Nanobody variants against a Veillonella DUF4276 family protein

The target was a DUF4276 family protein from Veillonella.

Target sequence: MVPLLPPLKDNKKIYIICEGSEEYDYLNQLKLLNVWSDVYDITLRDAKGNGNLYPIYQNVYQKGNYDLVVIVCDTEKKPHEQFNDICCKVNSLHACELASQHVVMFTNPCTMQVILLHWDTSVRLQTPSKRRSATYIEKYTGIQDYSAKESQRTQLVSNITKESYRTMMNGAKQLGMDEALINSTNLHVFFAQLEQPDTNWIDEINKLIES

Starting nanobody (VHH) sequence, numbered sequentially rather than by an antibody scheme: EVQLVESGGGLVQPGGSLRLSCAASGRTISTDTMAWYRQAPGKGRELVAGIFSDDRTYYADSVKGRFTISRDNAKNTLYLQMNSLRPEDTAVYYCVAAPGLLSLLAMLFEEAFDYWGQGTLVTVSS

The predicted pose of the binder on its target:
């Protein structure tokens, strides 16, 4: 008898730092849905606010326990000072002027722009205001007066399915990718790479950010 | 109107070389993210090589060491030097551009590029 042993699994460890609870709950739901390749071992962190994103990034990156560390955040309406500050600090840490473009994932105006594409690929948020989002959320999910309370966030993400994820991925192709322009994101291109079992893109990112 | 016009394709024997050019008009490419995509018969499009707005470069594993991407800002032209060509390199090659800063992740995603050339055919055959 010769047992057939599979090759030793060489998972890539990815640490994703989410600006807040909405991003965290959304990404956690996608992880639970198994929409991404199992070659990635994904750890999610709720930074609990924009001001904590870079300090956590620096600490986790410098410990060296992960193959990739990524920030997920909103650019907000204007003047994007906090977003730009995060990007500058990431660039300085790596001594590479464009490092942040590889490891900072953004949505303009906010992550709800991507979430709503799960149900309606034509939705375009004009502001990060929760009032307009609450109207859409009620229409698609029945959740009344959405204000991102914990029970509402749990209910919201429970409406996401593997099918709606595919709808969102297709809809996001119609958004821009310029962080300065409203209705832009690079989040879906990150998701697309997470769907792929070929992990070489992580090694290539690390080469690009390490001067 | 922005235009990207590829040239330099043709028939070449295995082991040969070609240099593709992409002349840009209607915009200055010096700070754009630019790349070469290719589409082999019956296949999807794939990223071949990219040059970021800071002039760092990316190469697909299948072409690394054989292909070189470069840009001449004075001529507003992107190049792809292709050496040691193989039959597997047979494809229509497209010059692509996007304004500003794209990540590697975006570069791997063909929908990230705003501007596409018409393509130039490279055939590697004995």
């Amino acid at each position: 008898m010769v047992p057939l042993l599979p090759p030793l699994k060489d998972n890539k460890k990815i640490y994703i730092i989410c600006e807040g609870s909405e991003e965290y709950d959304y990404l956690n739901q996608l992880k639970l849905l198994n929409v991404w390749s199992d070659v990635y071992d994904i750890t999610l962190r709720d930074a609990k606010g924009n001001g904590n994103l870079y300090p956590i990034y620096q600490n986790v990156y410098q410990k060296g326990n992960y193959d990739l560390v990524v920030i997920v955040c909103d650019t907000e309406k204007k003047p994007h000072e906090q977003f730009n500050d995060i990007c500058c600090k990431v660039n300085s840490l790596h001594a590479c002027e464009l490092a942040s473009q590889h490891v900072v994932m953004f949505t303009n105006p906010c992550t709800m722009q991507v979430i709503l594409l799960h149900w309606d690929t034509s939705v375009r948020l004009q502001t990060p205001s929760k009032r307009r989002s609450a109207t859409y959320i009620e229409k698609y999910t029945g959740i009344q007066d959405y204000s991102a309370k914990e029970s509402q966030r749990t209910q919201l993400v429970s409406n996401i399915t593997k099918e709606s994820y595919r709808t969102m991925m297709n809809g996001a192709k119609q958004l821009g990718m310029d962080e300065a322009l409203i209705n832009s994101t690079n989040l879906h291109v990150f998701f697309a790479q997470l769907e792929q079992p070929d992990t070489n893109w992580i090694d290539e990112i690390n080469k690009l950010i390490e001067s | 109107e922005v235009q990207l016009v590829e040239s330099g394709g043709g028939l070449v024997q295995p082991g040969g070389s070609l240099r593709l050019s992409c002349a840009a008009s209607g915009r200055t490419i010096s700070t754009d993210t630019m790349a070469w995509y290719r589409q082999a018969p019956g296949k999807g499009r794939e990223l071949v090589a990219g040059i970021f707005s800071d002039d760092r470069t990316y190469y697909a594993d299948s072409v690394k060491g054989r292909f070189t991407i470069s840009r001449d800002n004075a001529k507003n032209t992107l190049y792809l030097q292709m050496n040691s060509l193989r039959p597997e390199d047979t494809a229509v090659y497209y010059c692509v551009a996007a304004p500003g800063l794209l990540s590697l992740l975006a570069m791997l995603f063909e929908e990230a590029f705003d501007y596409w050339g018409q393509g130039t055919l490279v055939t590697v055959s004995s």

All structures were computed models of the nanobody on its target, and all binding outcomes were predicted from them, not measured.

The first variant carried L108H, at a CDR3 leucine that rested against target Q193. Predicted affinity was lower than for the starting design, which was retained. The histidine only grazed Q193, and the binder also lost the packing of its L105 on target M105 and the salt bridge from its E111 to target K173. A rigid, polar ring probably fitted here less well than leucine and disturbed nearby parts of the loop.

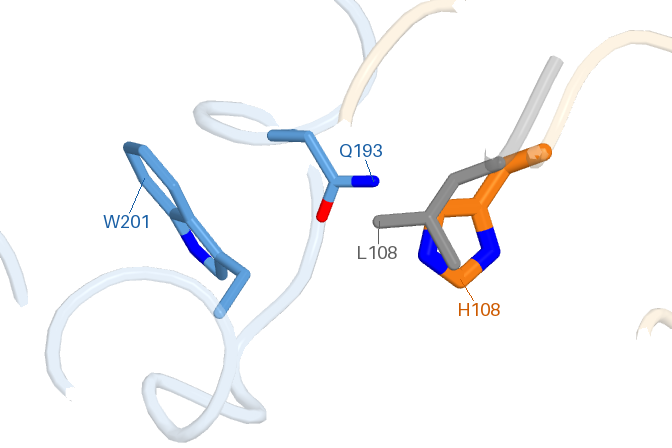
Binder mutation L108H is shown with the old side chain in gray, the new one in orange and target residues Q193 and W201 in blue. These views use one predicted model apiece and draw its polar contacts as dashes; only those that persist from model to model count as bonds in the text.

In CDR2, F52S replaced a phenylalanine that packed against target H102 and L208. This variant had far lower predicted affinity and was set aside. It could not be placed on the target with confidence, so its contacts were unknown. Serine was presumably too small and polar to cover the surface that the ring had buried.

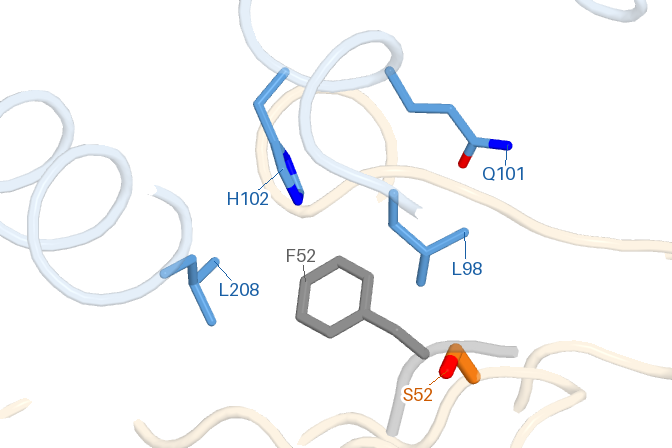
Binder mutation F52S is shown with target L98, Q101, H102 and L208.

S103T added a methyl group to a CDR3 serine lying against target Q101 and H102. Predicted affinity was far lower than for the starting design, and no reliable binding geometry emerged. Because threonine keeps the hydroxyl, the likely cause was its branched shape, which may have crowded the target or strained the loop.

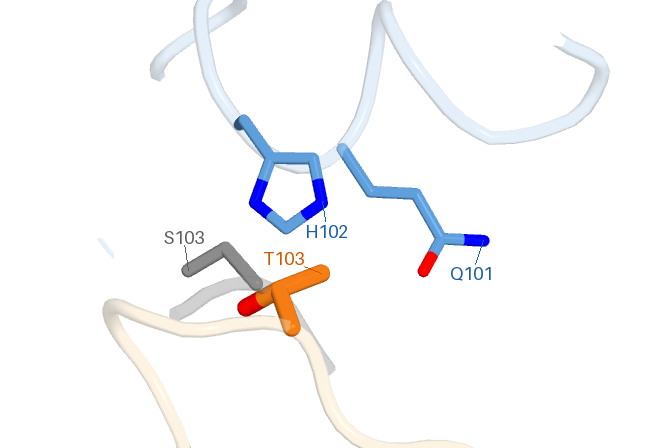
Binder mutation S103T is shown beside target Q101 and H102.

Y58R exchanged a CDR2 tyrosine, which leaned on target E204, for arginine. The result was a much lower predicted affinity, with no dependable model of the complex. Although arginine can pair with glutamate, E204 already formed a salt bridge with binder framework residue K64. The packing of the tyrosine ring may therefore have been worth more than another positive charge.

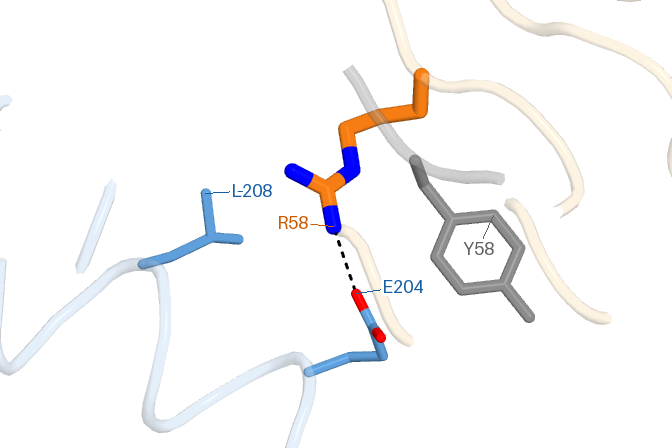
Binder mutation Y58R is shown with target E204 and L208.

L105K altered the CDR3 leucine that sat among target M105, F190, Q193, W201 and I205. Predicted affinity fell far below that of the starting design, and the position of the binder became uncertain. This largely hydrophobic pocket probably could not repay the cost of taking a charged amino group out of water.

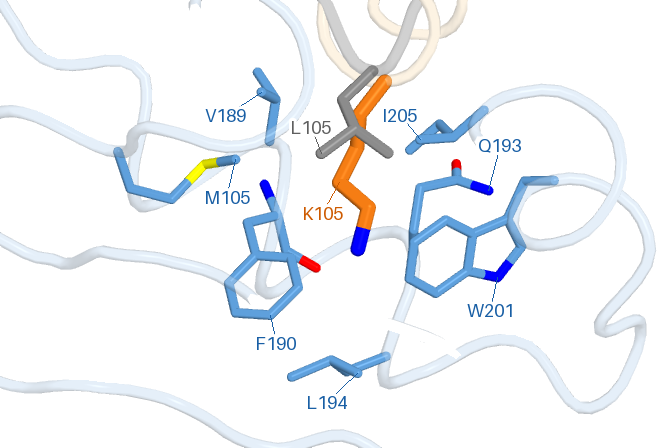
The L105K variant is laid onto the earlier design's pose, with target M105, V189, F190, Q193, L194, W201 and I205.

The mutation R56F replaced a CDR2 arginine that lay against target L208 and donated a hydrogen bond to its backbone. The variant was predicted to have far lower affinity, and its bound arrangement was unresolved. A phenyl ring can pack against leucine but cannot supply that hydrogen bond, which suggested that the reach and polar tip of arginine mattered.

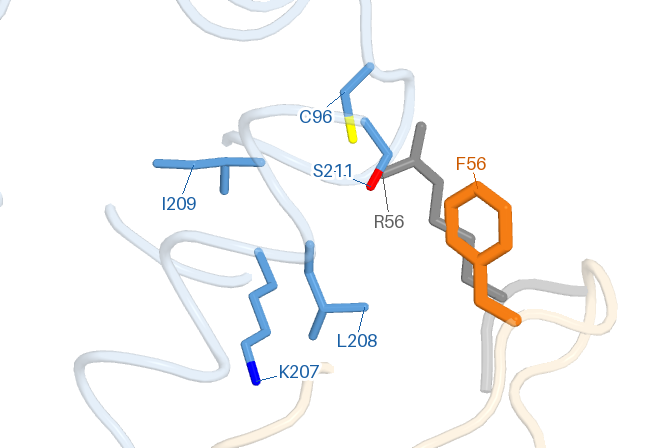
Binder mutation R56F is shown with target C96, K207, L208, I209 and S211.

F109Y added a hydroxyl to the CDR3 phenylalanine that contacted target K173, M177, H188, V189 and A192. Predicted affinity was essentially unchanged, and the starting sequence remained the best design so far. The tyrosine packed only against H188 and V189. Those may have been the important contacts for an aromatic ring here, although the model did not show why losing the others cost so little.

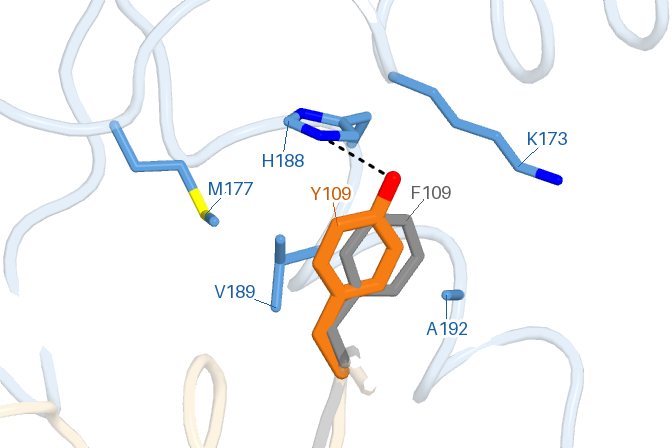
Binder mutation F109Y is shown with target K173, M177, H188, V189 and A192.

L104N changed a CDR3 leucine whose side chain met target E204, I205 and L208 and whose backbone formed a hydrogen bond with target H102. Predicted affinity was far lower, and the modeled complex was too uncertain to interpret. Asparagine is close to leucine in size, but its amide was probably a poor match for the nonpolar face of this target helix.

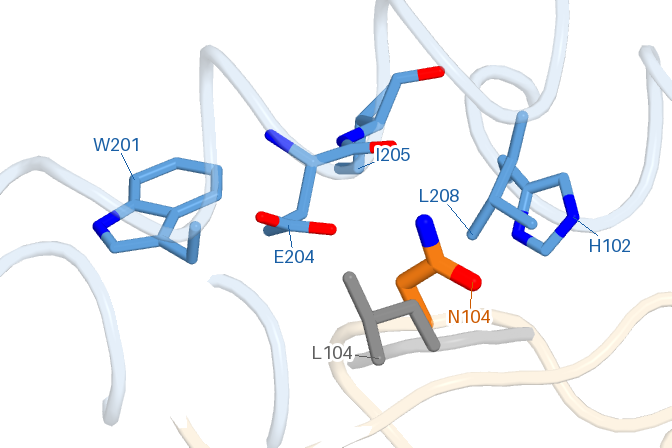
The L104N variant is laid onto the earlier design's pose, with target H102, W201, E204, I205 and L208.

F52M put methionine in place of the CDR2 ring that covered target H102 and L208. Relative to the starting design, predicted affinity was much lower, and no trustworthy placement was obtained. Since methionine is sizable and nonpolar, hydrophobicity alone appeared insufficient, and the flat, rigid shape of phenylalanine probably contributed.

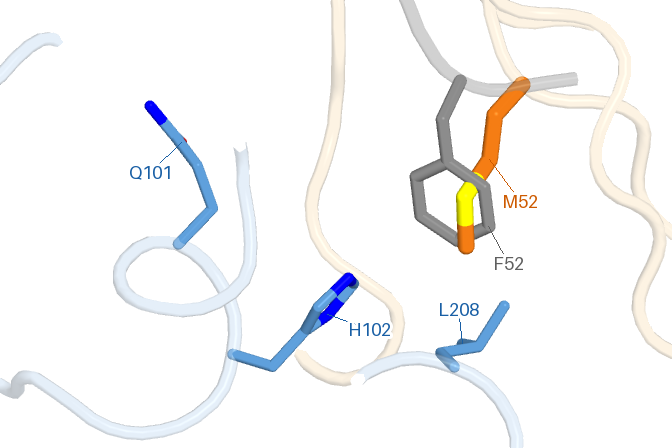
Binder mutation F52M is shown with target Q101, H102 and L208.

F52T substituted threonine for the same binder phenylalanine next to target H102 and L208. This also gave far lower predicted affinity and left the binding geometry undefined. A short, branched side chain probably could not span the two target residues. Together with serine and methionine, it pointed to a need for the ring, although no other aromatic residue was tested here.

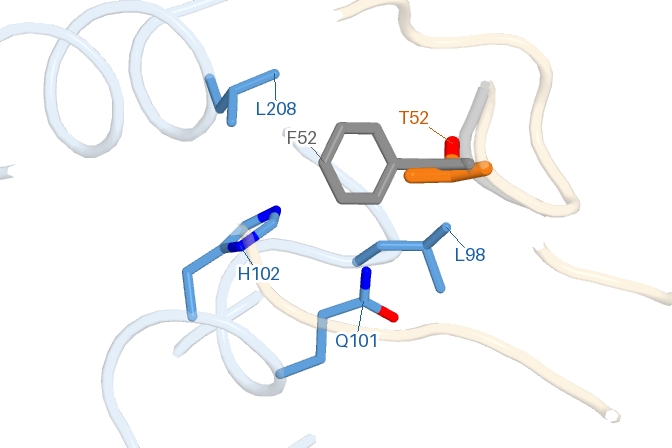
The F52T variant is laid onto the earlier design's pose, with target L98, Q101, H102 and L208.

L104H introduced histidine at the CDR3 leucine that lay along target E204, I205 and L208. Predicted affinity was far lower, so the starting design was again kept. No contacts could be assigned with confidence. Histidine and asparagine differ in shape but are both polar, consistent with a preference for a hydrophobic side chain at this position.

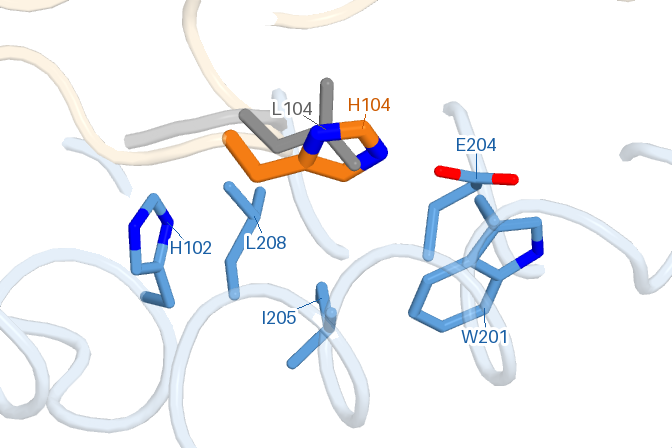
The L104H variant is laid onto the earlier design's pose, with target H102, W201, E204, I205 and L208.

G100R placed arginine at a CDR3 glycine that had no consistent contact with the target. Predicted affinity was higher, and this variant became the best design so far. The arginine packed against D178 in a target loop, while binder E111 lost its packing and salt bridge with target K173. The added contact, perhaps helped by attraction between opposite charges, apparently outweighed that loss, although no salt bridge to D178 was seen. Replacing glycine may also have stiffened CDR3.

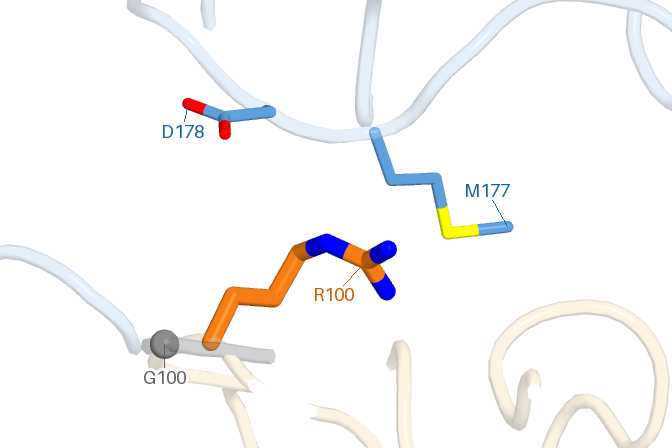
Binder mutation G100R is shown with target M177 and D178.

On the G100R background, T57F changed a CDR2 threonine that only brushed target L208. Predicted affinity stayed about the same, and the mutation was not carried forward. Phenylalanine made equally marginal contact with L208, suggesting that this side chain lay too far from the target for extra bulk to matter.

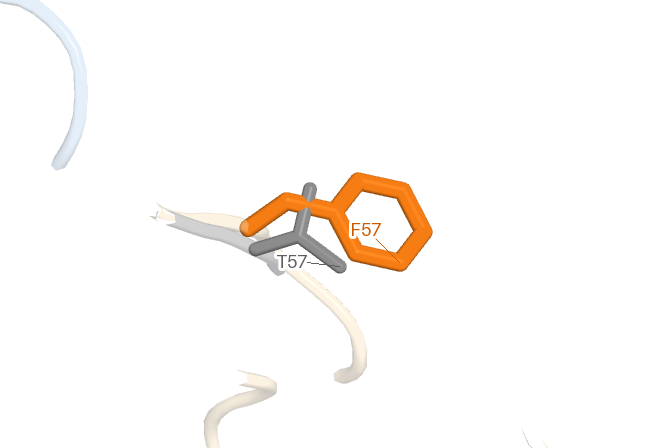
Binder mutation T57F is shown, with no target residue close enough to be drawn.

L101A, also added to G100R, shortened a CDR3 leucine that touched target L98 and Q101. The variant had higher predicted affinity, making G100R/L101A the best design so far. Alanine kept the contact with Q101 and gave up the one with L98, so the contacts alone did not explain the gain. One possibility was that the smaller residue let the loop sit against this target helix with less strain.

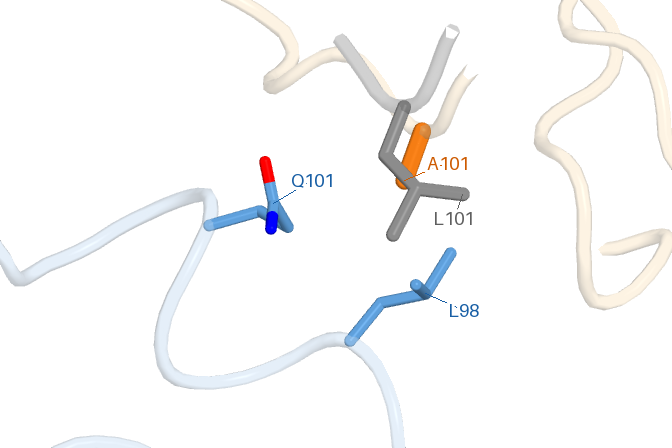
Binder mutation L101A is shown beside target L98 and Q101.

L105T was made in G100R/L101A, where the CDR3 leucine was surrounded by target V189, F190, Q193, W201 and I205. Predicted affinity was lower, and leucine was retained. Threonine still reached V189, Q193 and W201, but not F190 or I205. Elsewhere, binder L104, L108 and E111 gained packing with target W201, Q193 and K173, respectively, while binder S103 lost its packing with target Q101 and H102. These shifts apparently did not compensate for an underfilled pocket. As with lysine, the result suggested that the site favored a bulky, nonpolar residue.

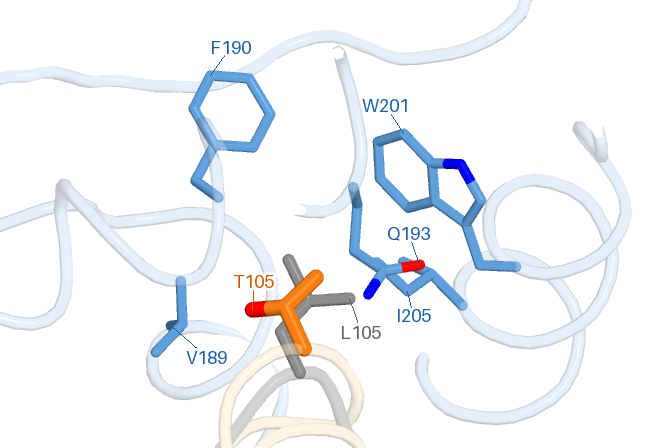
Binder mutation L105T is shown with target V189, F190, Q193, W201 and I205.

S103G, again in G100R/L101A, removed the CDR3 serine side chain that lay against target Q101 and H102. Predicted affinity was higher than for the best design so far, and the mutation was kept. Glycine made only faint contact with those residues, while binder L105 gained packing against target M105. Given the large loss with threonine, space at this position was probably tight, and the small size or backbone freedom of glycine may have let L105 settle better into its pocket.

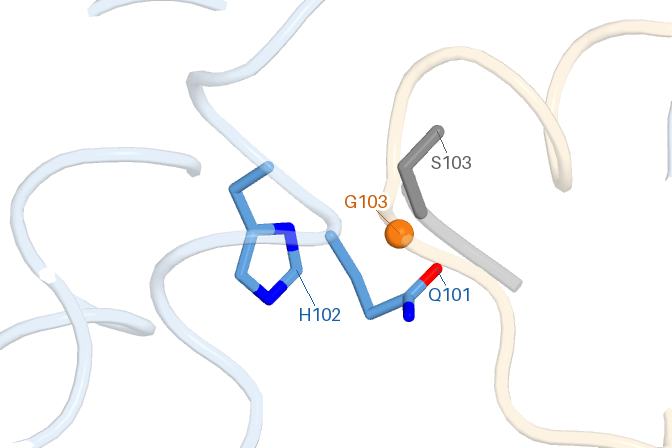
Binder mutation S103G is shown beside target Q101 and H102.

The best design overall was G100R/L101A/S103G, with all three mutations in CDR3. Its predicted affinity was far higher than that of the starting design, and its interface was modeled with confidence.

Final nanobody sequence: EVQLVESGGGLVQPGGSLRLSCAASGRTISTDTMAWYRQAPGKGRELVAGIFSDDRTYYADSVKGRFTISRDNAKNTLYLQMNSLRPEDTAVYYCVAAPRALGLLAMLFEEAFDYWGQGTLVTVSS

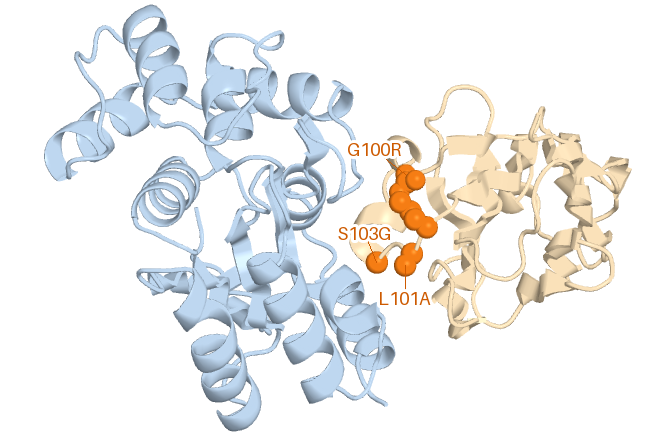
The whole final complex is shown with the target in pale blue, the binder in pale orange and the G100R/L101A/S103G changes as orange spheres.

Taken together, the predictions favored a binder that set hydrophobic CDR3 side chains against the target's helices. Binder L104 lay along target E204, I205 and L208, with a backbone hydrogen bond to target H102, and binder L105 filled the pocket formed by target M105, F190, Q193, W201 and I205. Leucine was preferred to histidine at binder position 108, beside target Q193, while either phenylalanine or tyrosine served at position 109, over target H188 and V189. In CDR2, the predictions favored F52 against target H102 and L208, R56 hydrogen bonding to the backbone of target L208 and E210, and Y58 against target E204, which also paired with binder K64.

Around these anchors, the predictions favored arginine at binder position 100, within reach of target D178, and small residues facing target Q101 and its helix, namely alanine at binder position 101 and glycine at 103. Extra bulk at binder position 57 brought no predicted benefit. The binder changes to avoid, by these predictions, were polar or charged residues at 104 and 105, a branched side chain at 103, loss of the aromatic ring at 52 or 58, and loss of the hydrogen-bonding arginine at 56.